Mutating an antibody Fv against a PqqD family chaperone

The target, a PqqD family peptide modification chaperone from Actinomycetota, or one domain of it: MKTADDRAVEWVDDEAVVLNPETGDLHYLNAQAAIVYALILEHGYEGGLAEARRMFGAEKGFEGQLAELLADMVERGLLVDG

The starting Fv: VH: EVQLQQSGPELVKPGASVKVSCKASGYTFTKYLIYWVKQNHGESLEWIAYIVPGSGRTFYNQKFQGKATVTLDKSSSTAFMHLNSLTSEDSAVYYCARFLPVSYFWGQGTLVTVSA VL: QAVVTQESALTTSPGETVTLTCRSSTGAISDDVTVNWVQEKPDHLFSGLIGVRNYRFPGVPARFSGSLTGDKAVLTITGAQTEDEAIYFCALSKNNIWVFGGGTKLTVL

A model of the two together, with the target as the first chain:
């Protein structure tokens, strides 16, 4: 898994909007989702998940939230097989 | 490896202009913001502007509007900052930085000296 | 516009714990403001240390930690080392706008 290469990202603080230039689709990432996306972008998939768990892992229900975030990113094409 | 390579030092006269370059490598240029920062003589830092490389959109500190212009060239993964109408108060070290909420990577700095 | 204030200089010894502080002229630091910590080593070598939600960046030693205590942001170095001798800047950011403190020169003797 990796972040899709052909996406444009616009960051405001810890939030982001990701544009698919081929489809014109816009995907808003709230603070938690944007931080996870940034960690994956910076460290790769496995490294980014490790950092996300280090940063948020003590929060109740984080693993379930992470699974939902990752599934949504795959469905929207923000994460692809690499 | 990630690198931000800035252009070399500039020695210029008052009233001149200078263009600082910042060449990025080792990462996907369009997914990170590029910030420009001024380090004054007394070591204080000031944010100048940022550019969104994916869209080319720019945002300026009001203090530097009219002084600085930030541009980029996607094909060379290079950001530029143009400073006009230079005075001795513009003598500083100028940095570009690649920015995410979870990572700041800085260029090596470009010394600009404005001397009569 | 806010002014961000830091100690101008601090001296510590190897193995000691030292705290660097960062304050805003507007009082308390709201939870929608990011506190950022950056290290400058000799010859203008800048490195990010800590960012959003006090996240310690990869490669930054575990002895560095960030916190918010009352109306101050704090960088703590637990067990300072000689290579930690540097200038430390805090910056407050919101809406991609950054306000830097004046920097703290840390000497480790």
């Amino acid at each position: 898994m990796k972040t899709a290469d052909d996406r444009a990202v616009e960051w405001v603080d810890d939030e982001a909007v990701v544009l698919n230039p081929e489809t014109g689709d816009l995907h808003y990432l709230n603070a938690q989702a944007a931080i996870v996306y940034a960690l994956i972008l910076e460290h790769g998939y496995e490294g980014g998940l490790a950092e996300a768990r280090r940063m948020f892992g003590a929060e109740k229900g984080f693993e379930g939230q992470l699974a939902e975030l990752l599934a949504d990113m795959v469905e929207r094409g923000l994460l692809v097989d690499g | 490896e990630v690198q931000l390579q800035q252009s070399g030092p500039e020695l210029v006269k008052p009233g001149a202009s200078v263009k600082v370059s910042c060449k990025a490598s080792g990462y996907t240029f369009t997914k990170y913001l590029i910030y420009w920062v001024k380090q004054n003589h007394g070591e204080s830092l000031e944010w100048i502007a940022y550019i969104v490389p994916g869209s080319g959109r720019t945002f300026y500190n009001q203090k530097f509007q009219g002084k600085a212009t930030v541009t980029l060239d996607k094909s060379s993964s290079t950001a530029f900052m143009h400073l006009n109408s230079l005075t001795s108060e513009d003598s500083a070290v100028y940095y570009c930085a690649r920015f995410l909420p979870v990572s700041y990577f800085w260029g090596q700095g470009t010394l600009v000296t404005v001397s009569a | 516009q806010a002014v961000v204030t830091q100690e101008s200089a601090l001296t510590t010894s190897p193995g000691e714990t030292v705290t660097l502080t960062c304050r805003s002229s507007t009082g308390a630091i709201s939870d929608d403001v990011t506190v950022n910590w950056v290290q400058e080593k000799p010859d203008h070598l800048f490195s990010g240390l800590i960012g959003v939600r006090n996240y310690r960046f990869p490669g930054v030693p575990a002895r560095f930690s960030g916190s918010l205590t009352g109306d101050k942001a704090v960088l703590t170095i637990t067990g300072a080392q000689t290579e930690d001798e540097a200038i430390y800047f805090c910056a407050l950011s919101k809406n991609n706008i950054w306000v830097f403190g004046g920097g703290t020169k840390l000497t480790v003797l």

Binder residues carry HC (heavy chain) or LC (light chain), and all others belong to the target. Numbering is sequential along each chain and follows no antibody scheme. Every structure and binding effect here is a model prediction, with no experiment behind it.

The site spans three regions. An N-terminal loop and strand, Ala4 to Asp14, meet the three HC CDRs, with LC CDR3 at the Asp13 end. A helical face bearing Ala38, Leu39, Leu41 and Glu42 lies mainly against HC CDR3. LC CDR2 reaches toward Glu51, Met55 and Phe56. Each trial mutates the incumbent, the best design so far.

Trial 1. My guess from the prediction is that HC V102Y weakens binding greatly. In CDR3, HC Val102 packs against Ala38 and Leu39 on the helical face. With tyrosine, the model finds no reliable placement for the binder, so there are no new contacts to read. A spot that suits a small branched side chain probably has no room for a phenol ring. Valine stays.

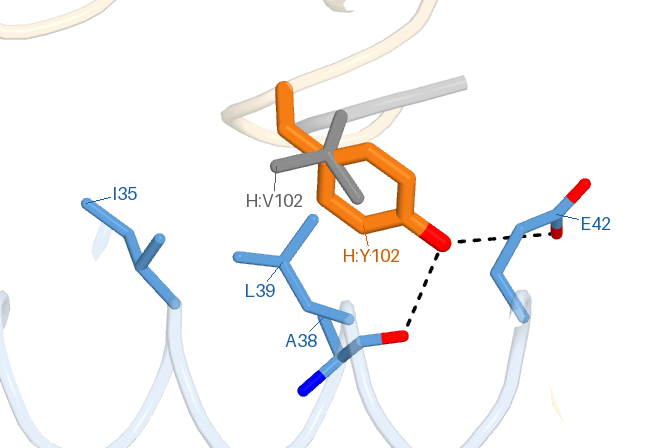
HC V102Y beside Ile35, Ala38, Leu39 and Glu42, with the old side chain gray, the new one orange and target residues blue. Dashes in these pictures mark polar contacts in a single prediction; the description keeps to bonds found in a majority of the models.

Trial 2. Predicted outcome of LC N95E: it strongly destabilizes the complex. This CDR3 position hydrogen-bonds to Asp13 through its backbone both before and after. Elsewhere, HC Ser103 loses its hydrogen bond and packing with Glu42, and LC Val52 leaves Ile35. A carboxylate near Asp13 and Asp14 is plausibly repelled, which could unsettle the wider interface. Asparagine stays.

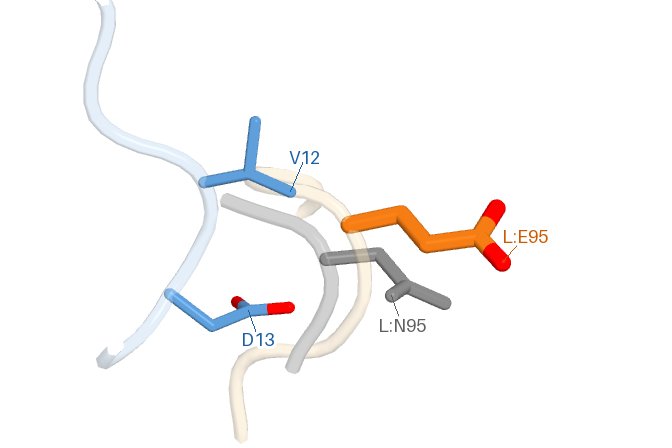
LC N95E with Val12 and Asp13.

Trial 3. LOG variant=HC P101H outcome: binder predicted to be far looser than the incumbent. HC Pro101 rests on Trp11 and Asp14, and the histidine variant yields no trustworthy bound structure. Proline is compact and restricts the backbone, so the mutation may both crowd the site and relax the shape of CDR3. It is dropped.

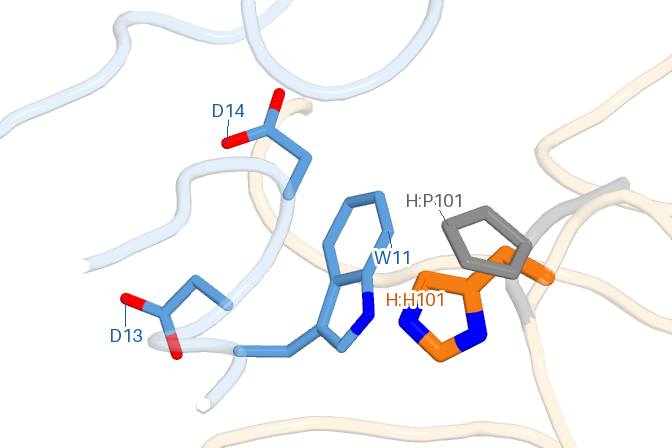
HC P101H with Trp11, Asp13 and Asp14.

Trial 4. My guess from the prediction is that HC S55T strengthens binding. HC Ser55, in CDR2, has no consistent contact with the target, and threonine only grazes Leu19. Farther off, HC Phe99 gains packing on Trp11 while HC Tyr32 loses its hydrogen bond to Glu42. The added methyl may help the loop settle, though so light a contact hardly explains the gain. This variant becomes the incumbent.

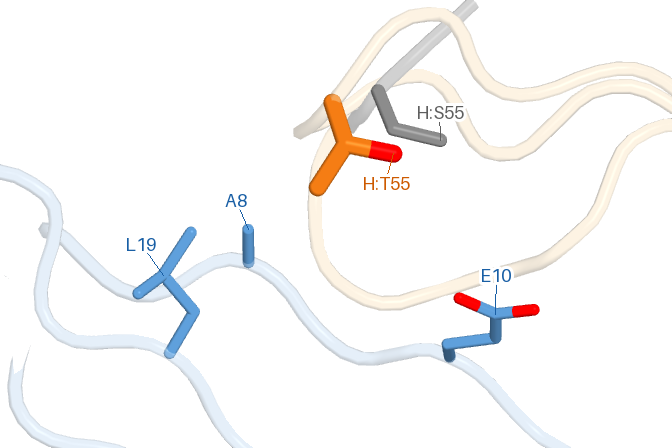
HC S55T with Ala8, Glu10 and Leu19.

Trial 5. Predicted outcome of HC P101W: the complex is much less stable. In the incumbent, proline touches Trp11, Asp14 and Ala38. Tryptophan keeps Asp14 and reaches Ile35 but gives up the other two. HC Thr30 also loses its hydrogen bonds to the backbone of Arg7 and Val9, and HC Arg57 stops packing on Glu10. As with histidine, a larger ring seems unable to sit where proline does. Proline stays.

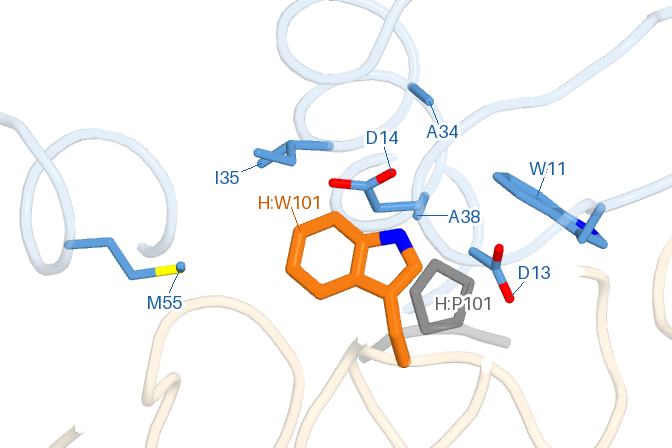
HC P101W with Trp11, Asp14, Ile35 and Ala38.

Trial 6. LOG variant=HC G54S outcome: binder predicted to be on par with the incumbent. HC Gly54 in CDR2 just brushes Ala8, whereas serine packs on it and hydrogen-bonds to the Val9 backbone. HC Lys31 gains a bond to the Arg7 backbone and HC Tyr32 one to Glu42. However, HC Thr30 loses its bonds to Arg7 and Val9, and HC Lys31 its bond to Thr3. This looks like an even exchange, and glycine stays.

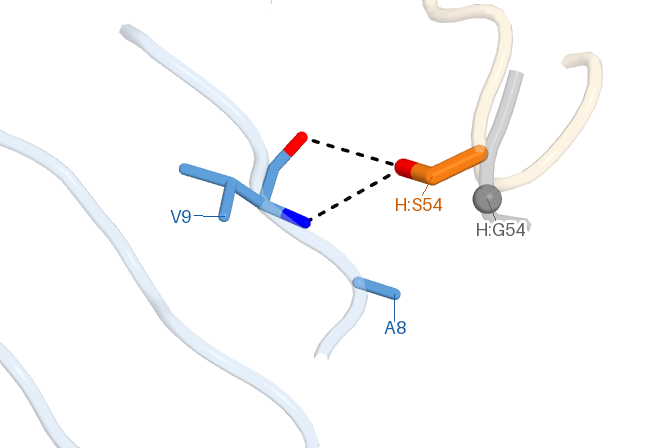
HC G54S with Ala8 and Val9.

Trial 7. My guess from the prediction is that LC Y55F weakens binding sharply. In CDR2, LC Tyr55 packs on Leu39, Glu51 and Met55 and hydrogen-bonds to His43 and Glu51. Phenylalanine has no hydroxyl to make those bonds, and its ring lies against Ile35, Met55 and Phe56. New contacts form from HC Val102 to Ile35 and from LC Ser93 to Asp13, but the HC Thr30 bonds and the packing of HC Ser103 on Glu42 go. The hydroxyl probably holds the ring in place, so tyrosine stays.

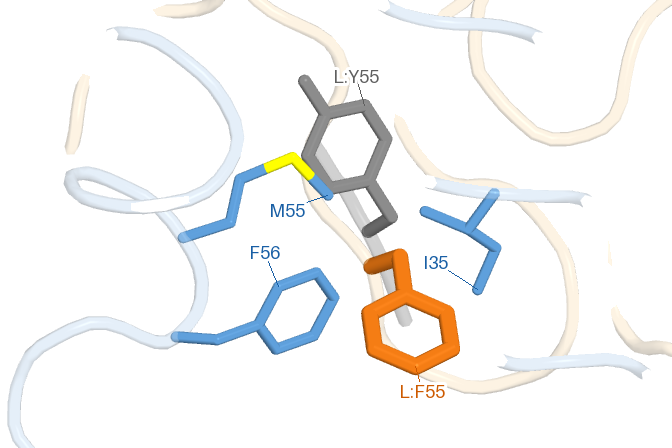
LC Y55F with Ile35, Met55 and Phe56, the old binder overlaid on the new pose.

Trial 8. Predicted outcome of LC R53F: it severely destabilizes the complex. LC Arg53, also in CDR2, lies against Ile35, Met55 and Phe56. Phenylalanine packs on Gln32 and Phe62 in a shifted binding pose, and HC Pro101 loses Ala38. Arginine offers a flexible nonpolar stem with a charged tip suited to an acidic target, and a rigid ring apparently cannot stand in for it. The mutation is dropped.

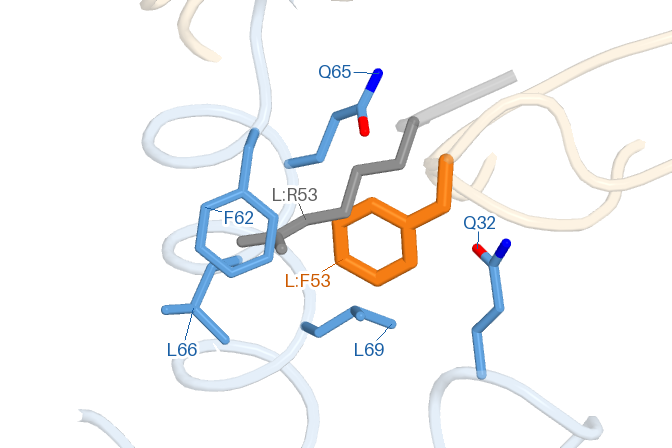
LC R53F with Gln32, Phe62, Gln65, Leu66 and Leu69, the old binder overlaid on the new pose.

Trial 9. LOG variant=HC K31R outcome: binder predicted to hold about as tightly as the incumbent. In CDR1, HC Lys31 hydrogen-bonds to Thr3 and the Ala4 backbone, packs on Asp5, Arg7, Val9 and Leu41, and bonds to Trp11 through its own backbone. Arginine keeps this arrangement and turns the Asp5 contact into a salt bridge. HC Tyr50 gains a bond to Glu10, while HC Pro101 loses Asp14. Pairing charges with this loop seems to add little, and lysine stays.

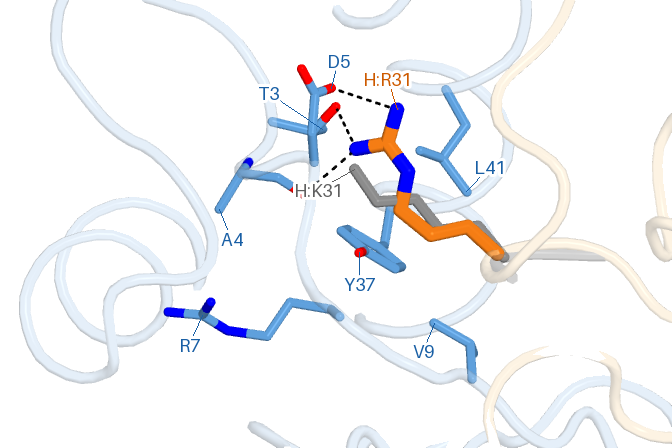
HC K31R with Thr3, Ala4, Asp5, Arg7, Val9 and Leu41.

Trial 10. My guess from the prediction is that HC R57N leaves binding essentially unchanged. HC Arg57 in CDR2 packs on Glu10 and forms a salt bridge with it, while the shorter asparagine scarcely reaches it. HC Tyr32 regains its bond to Glu42, and HC Lys31 loses Thr3. The bridge appears dispensable, perhaps because water solvates both charges nearly as well. The incumbent stands.

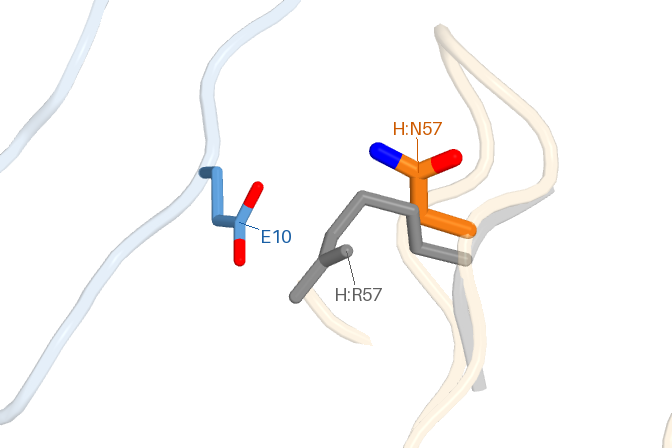
HC R57N with Glu10.

Trial 11. Predicted outcome of HC L100K: the complex loses a great deal of stability. HC Leu100 in CDR3 packs between strand and helix, on Trp11, Ala38, Leu41 and Glu42. Lysine abandons all of these for a salt bridge with Asp14. Hydrogen bonds appear from LC Thr34 to Asp14, HC Tyr32 to Glu42 and HC Lys31 to Arg7, while the HC Thr30 bonds and the bond from HC Lys31 to Thr3 vanish. The new polar contacts apparently cannot repay the loss of nonpolar packing. Leucine stays.

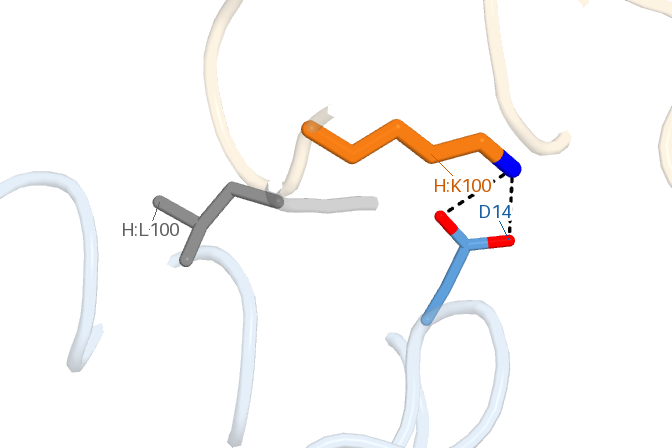
HC L100K with Asp14, the old binder overlaid on the new pose.

Trial 12. LOG variant=HC L33S outcome: binder predicted to be level with the incumbent. HC Leu33 in CDR1 packs on Trp11, and serine makes only a glancing contact. HC Lys31 trades its bond to Thr3 for one to the Arg7 backbone. Trp11 may be covered well enough by CDR3 that this leucine matters little. The incumbent stands.

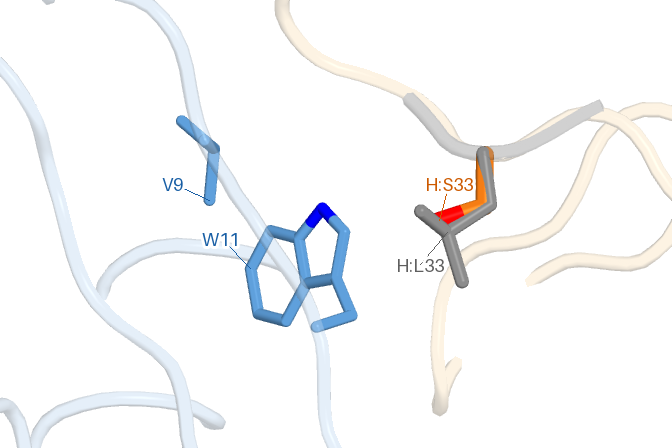
HC L33S with Val9 and Trp11.

Trial 13. My guess from the prediction is that HC L100I strengthens binding. Isoleucine keeps leucine's packing on Trp11, Ala38 and Glu42, though not on Leu41. HC Tyr32 recovers its hydrogen bond to Glu42, and LC Arg56 no longer sits close to the like charge of the target's Arg54. Unlike lysine, isoleucine preserves the nonpolar filling, and branching nearer the backbone may fit the groove better or steady the loop. It joins HC S55T in the new incumbent.

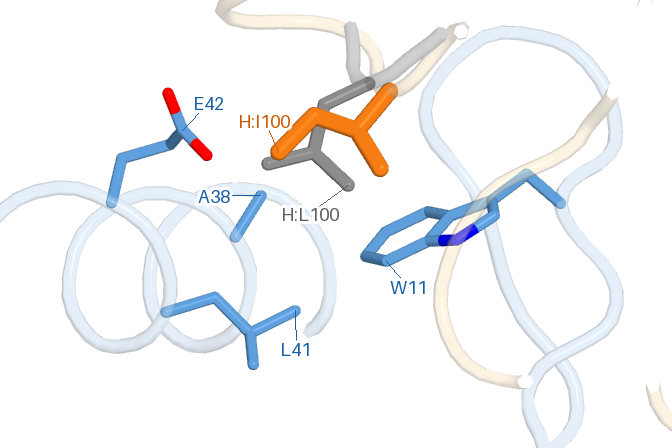
HC L100I with Trp11, Ala38, Leu41 and Glu42.

Trial 14. Predicted outcome of HC P101L: it greatly destabilizes the complex. Leucine keeps proline's contacts with Trp11 and Asp14 but exchanges Ala38 for Ala34. HC Tyr50 gains a bond to Glu10, and LC Thr34 packs on Asp13. Meanwhile LC Val52 loses Ile35, LC Arg53 loses a salt bridge with Glu59, and LC Arg56 again approaches Arg54. With histidine, tryptophan and leucine all faring badly, proline's small size or backbone constraint is the likely requirement. Proline stays.

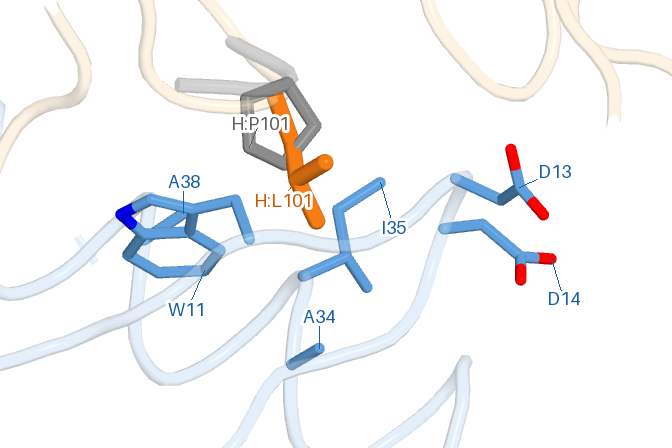
HC P101L with Trp11, Asp14, Ala34, Ile35 and Ala38.

Trial 15. LOG variant=LC S93T outcome: binder predicted to be comparable to the incumbent. At this CDR3 position, serine and threonine both only skim Asp13, and elsewhere HC Pro101 loses its packing on Ala38. The extra methyl seems to find nothing useful to cover. Serine stays.

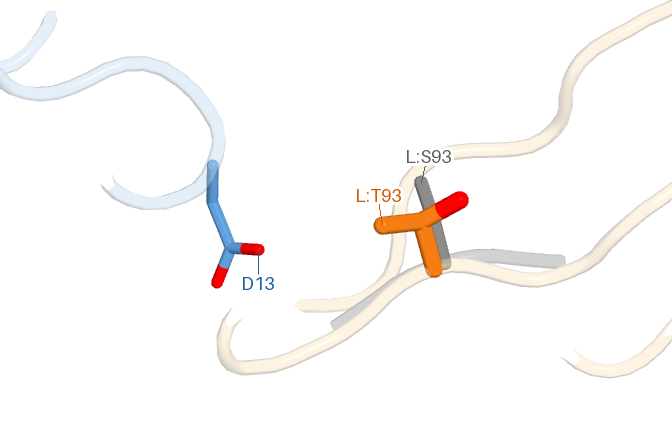
LC S93T with Asp13.

Trial 16. My guess from the prediction is that HC K31H strengthens binding. Histidine keeps lysine's hydrogen bond to the Ala4 backbone, its backbone bond to Trp11 and its packing on Asp5 and Leu41. It adds a bond to the Asp5 backbone and packs on Arg7 in place of Val9. Since arginine's salt bridge brought no predicted gain, a compact ring that bonds to the loop's backbone may matter more here than positive charge. The mutation is kept.

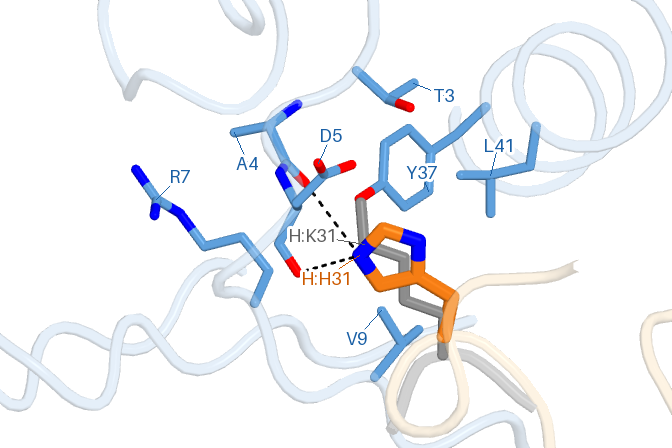
HC K31H with Ala4, Asp5, Arg7, Val9 and Leu41.

The best design carries HC K31H+S55T+L100I. It is predicted to bind far better than the starting Fv, and its interface is modelled with confidence.

Final sequence: VH: EVQLQQSGPELVKPGASVKVSCKASGYTFTHYLIYWVKQNHGESLEWIAYIVPGTGRTFYNQKFQGKATVTLDKSSSTAFMHLNSLTSEDSAVYYCARFIPVSYFWGQGTLVTVSA VL: QAVVTQESALTTSPGETVTLTCRSSTGAISDDVTVNWVQEKPDHLFSGLIGVRNYRFPGVPARFSGSLTGDKAVLTITGAQTEDEAIYFCALSKNNIWVFGGGTKLTVL

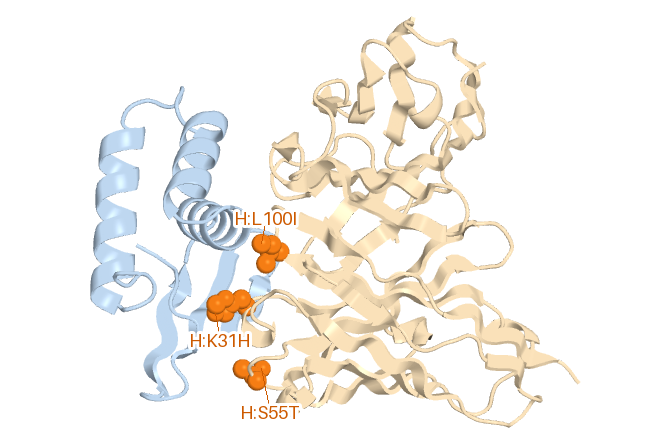
The final complex, with the target pale blue, the binder pale orange and the side chains that differ from the start as orange spheres.

For this target, the predictions favor a compact, nonpolar HC CDR3 against Trp11, Ala38 and Leu39, with isoleucine at HC 100, proline at HC 101 and valine at HC 102. Beside it, Glu42 is held by HC Arg98, HC Ser103 and HC Tyr32. Along the N-terminal stretch they favor hydrogen bonds to the target's backbone, as made by HC Thr30, HC His31 and LC Asn96, and they prefer threonine to serine at HC 55. In LC CDR2 they favor tyrosine at LC 55, with its hydroxyl reaching His43 and Glu51, and arginine at LC 53, against Phe56 and Glu59.

The predictions argue against added bulk at HC 101 or HC 102, a charge at HC 100, an acid at LC 95, and phenylalanine at LC 53 or LC 55. HC 33, HC 54, HC 57 and LC 93 each tolerate the one substitution tried. A new salt bridge is not enough to improve predicted binding in these trials, and the better designs keep the nonpolar center while refining the fit in and around it.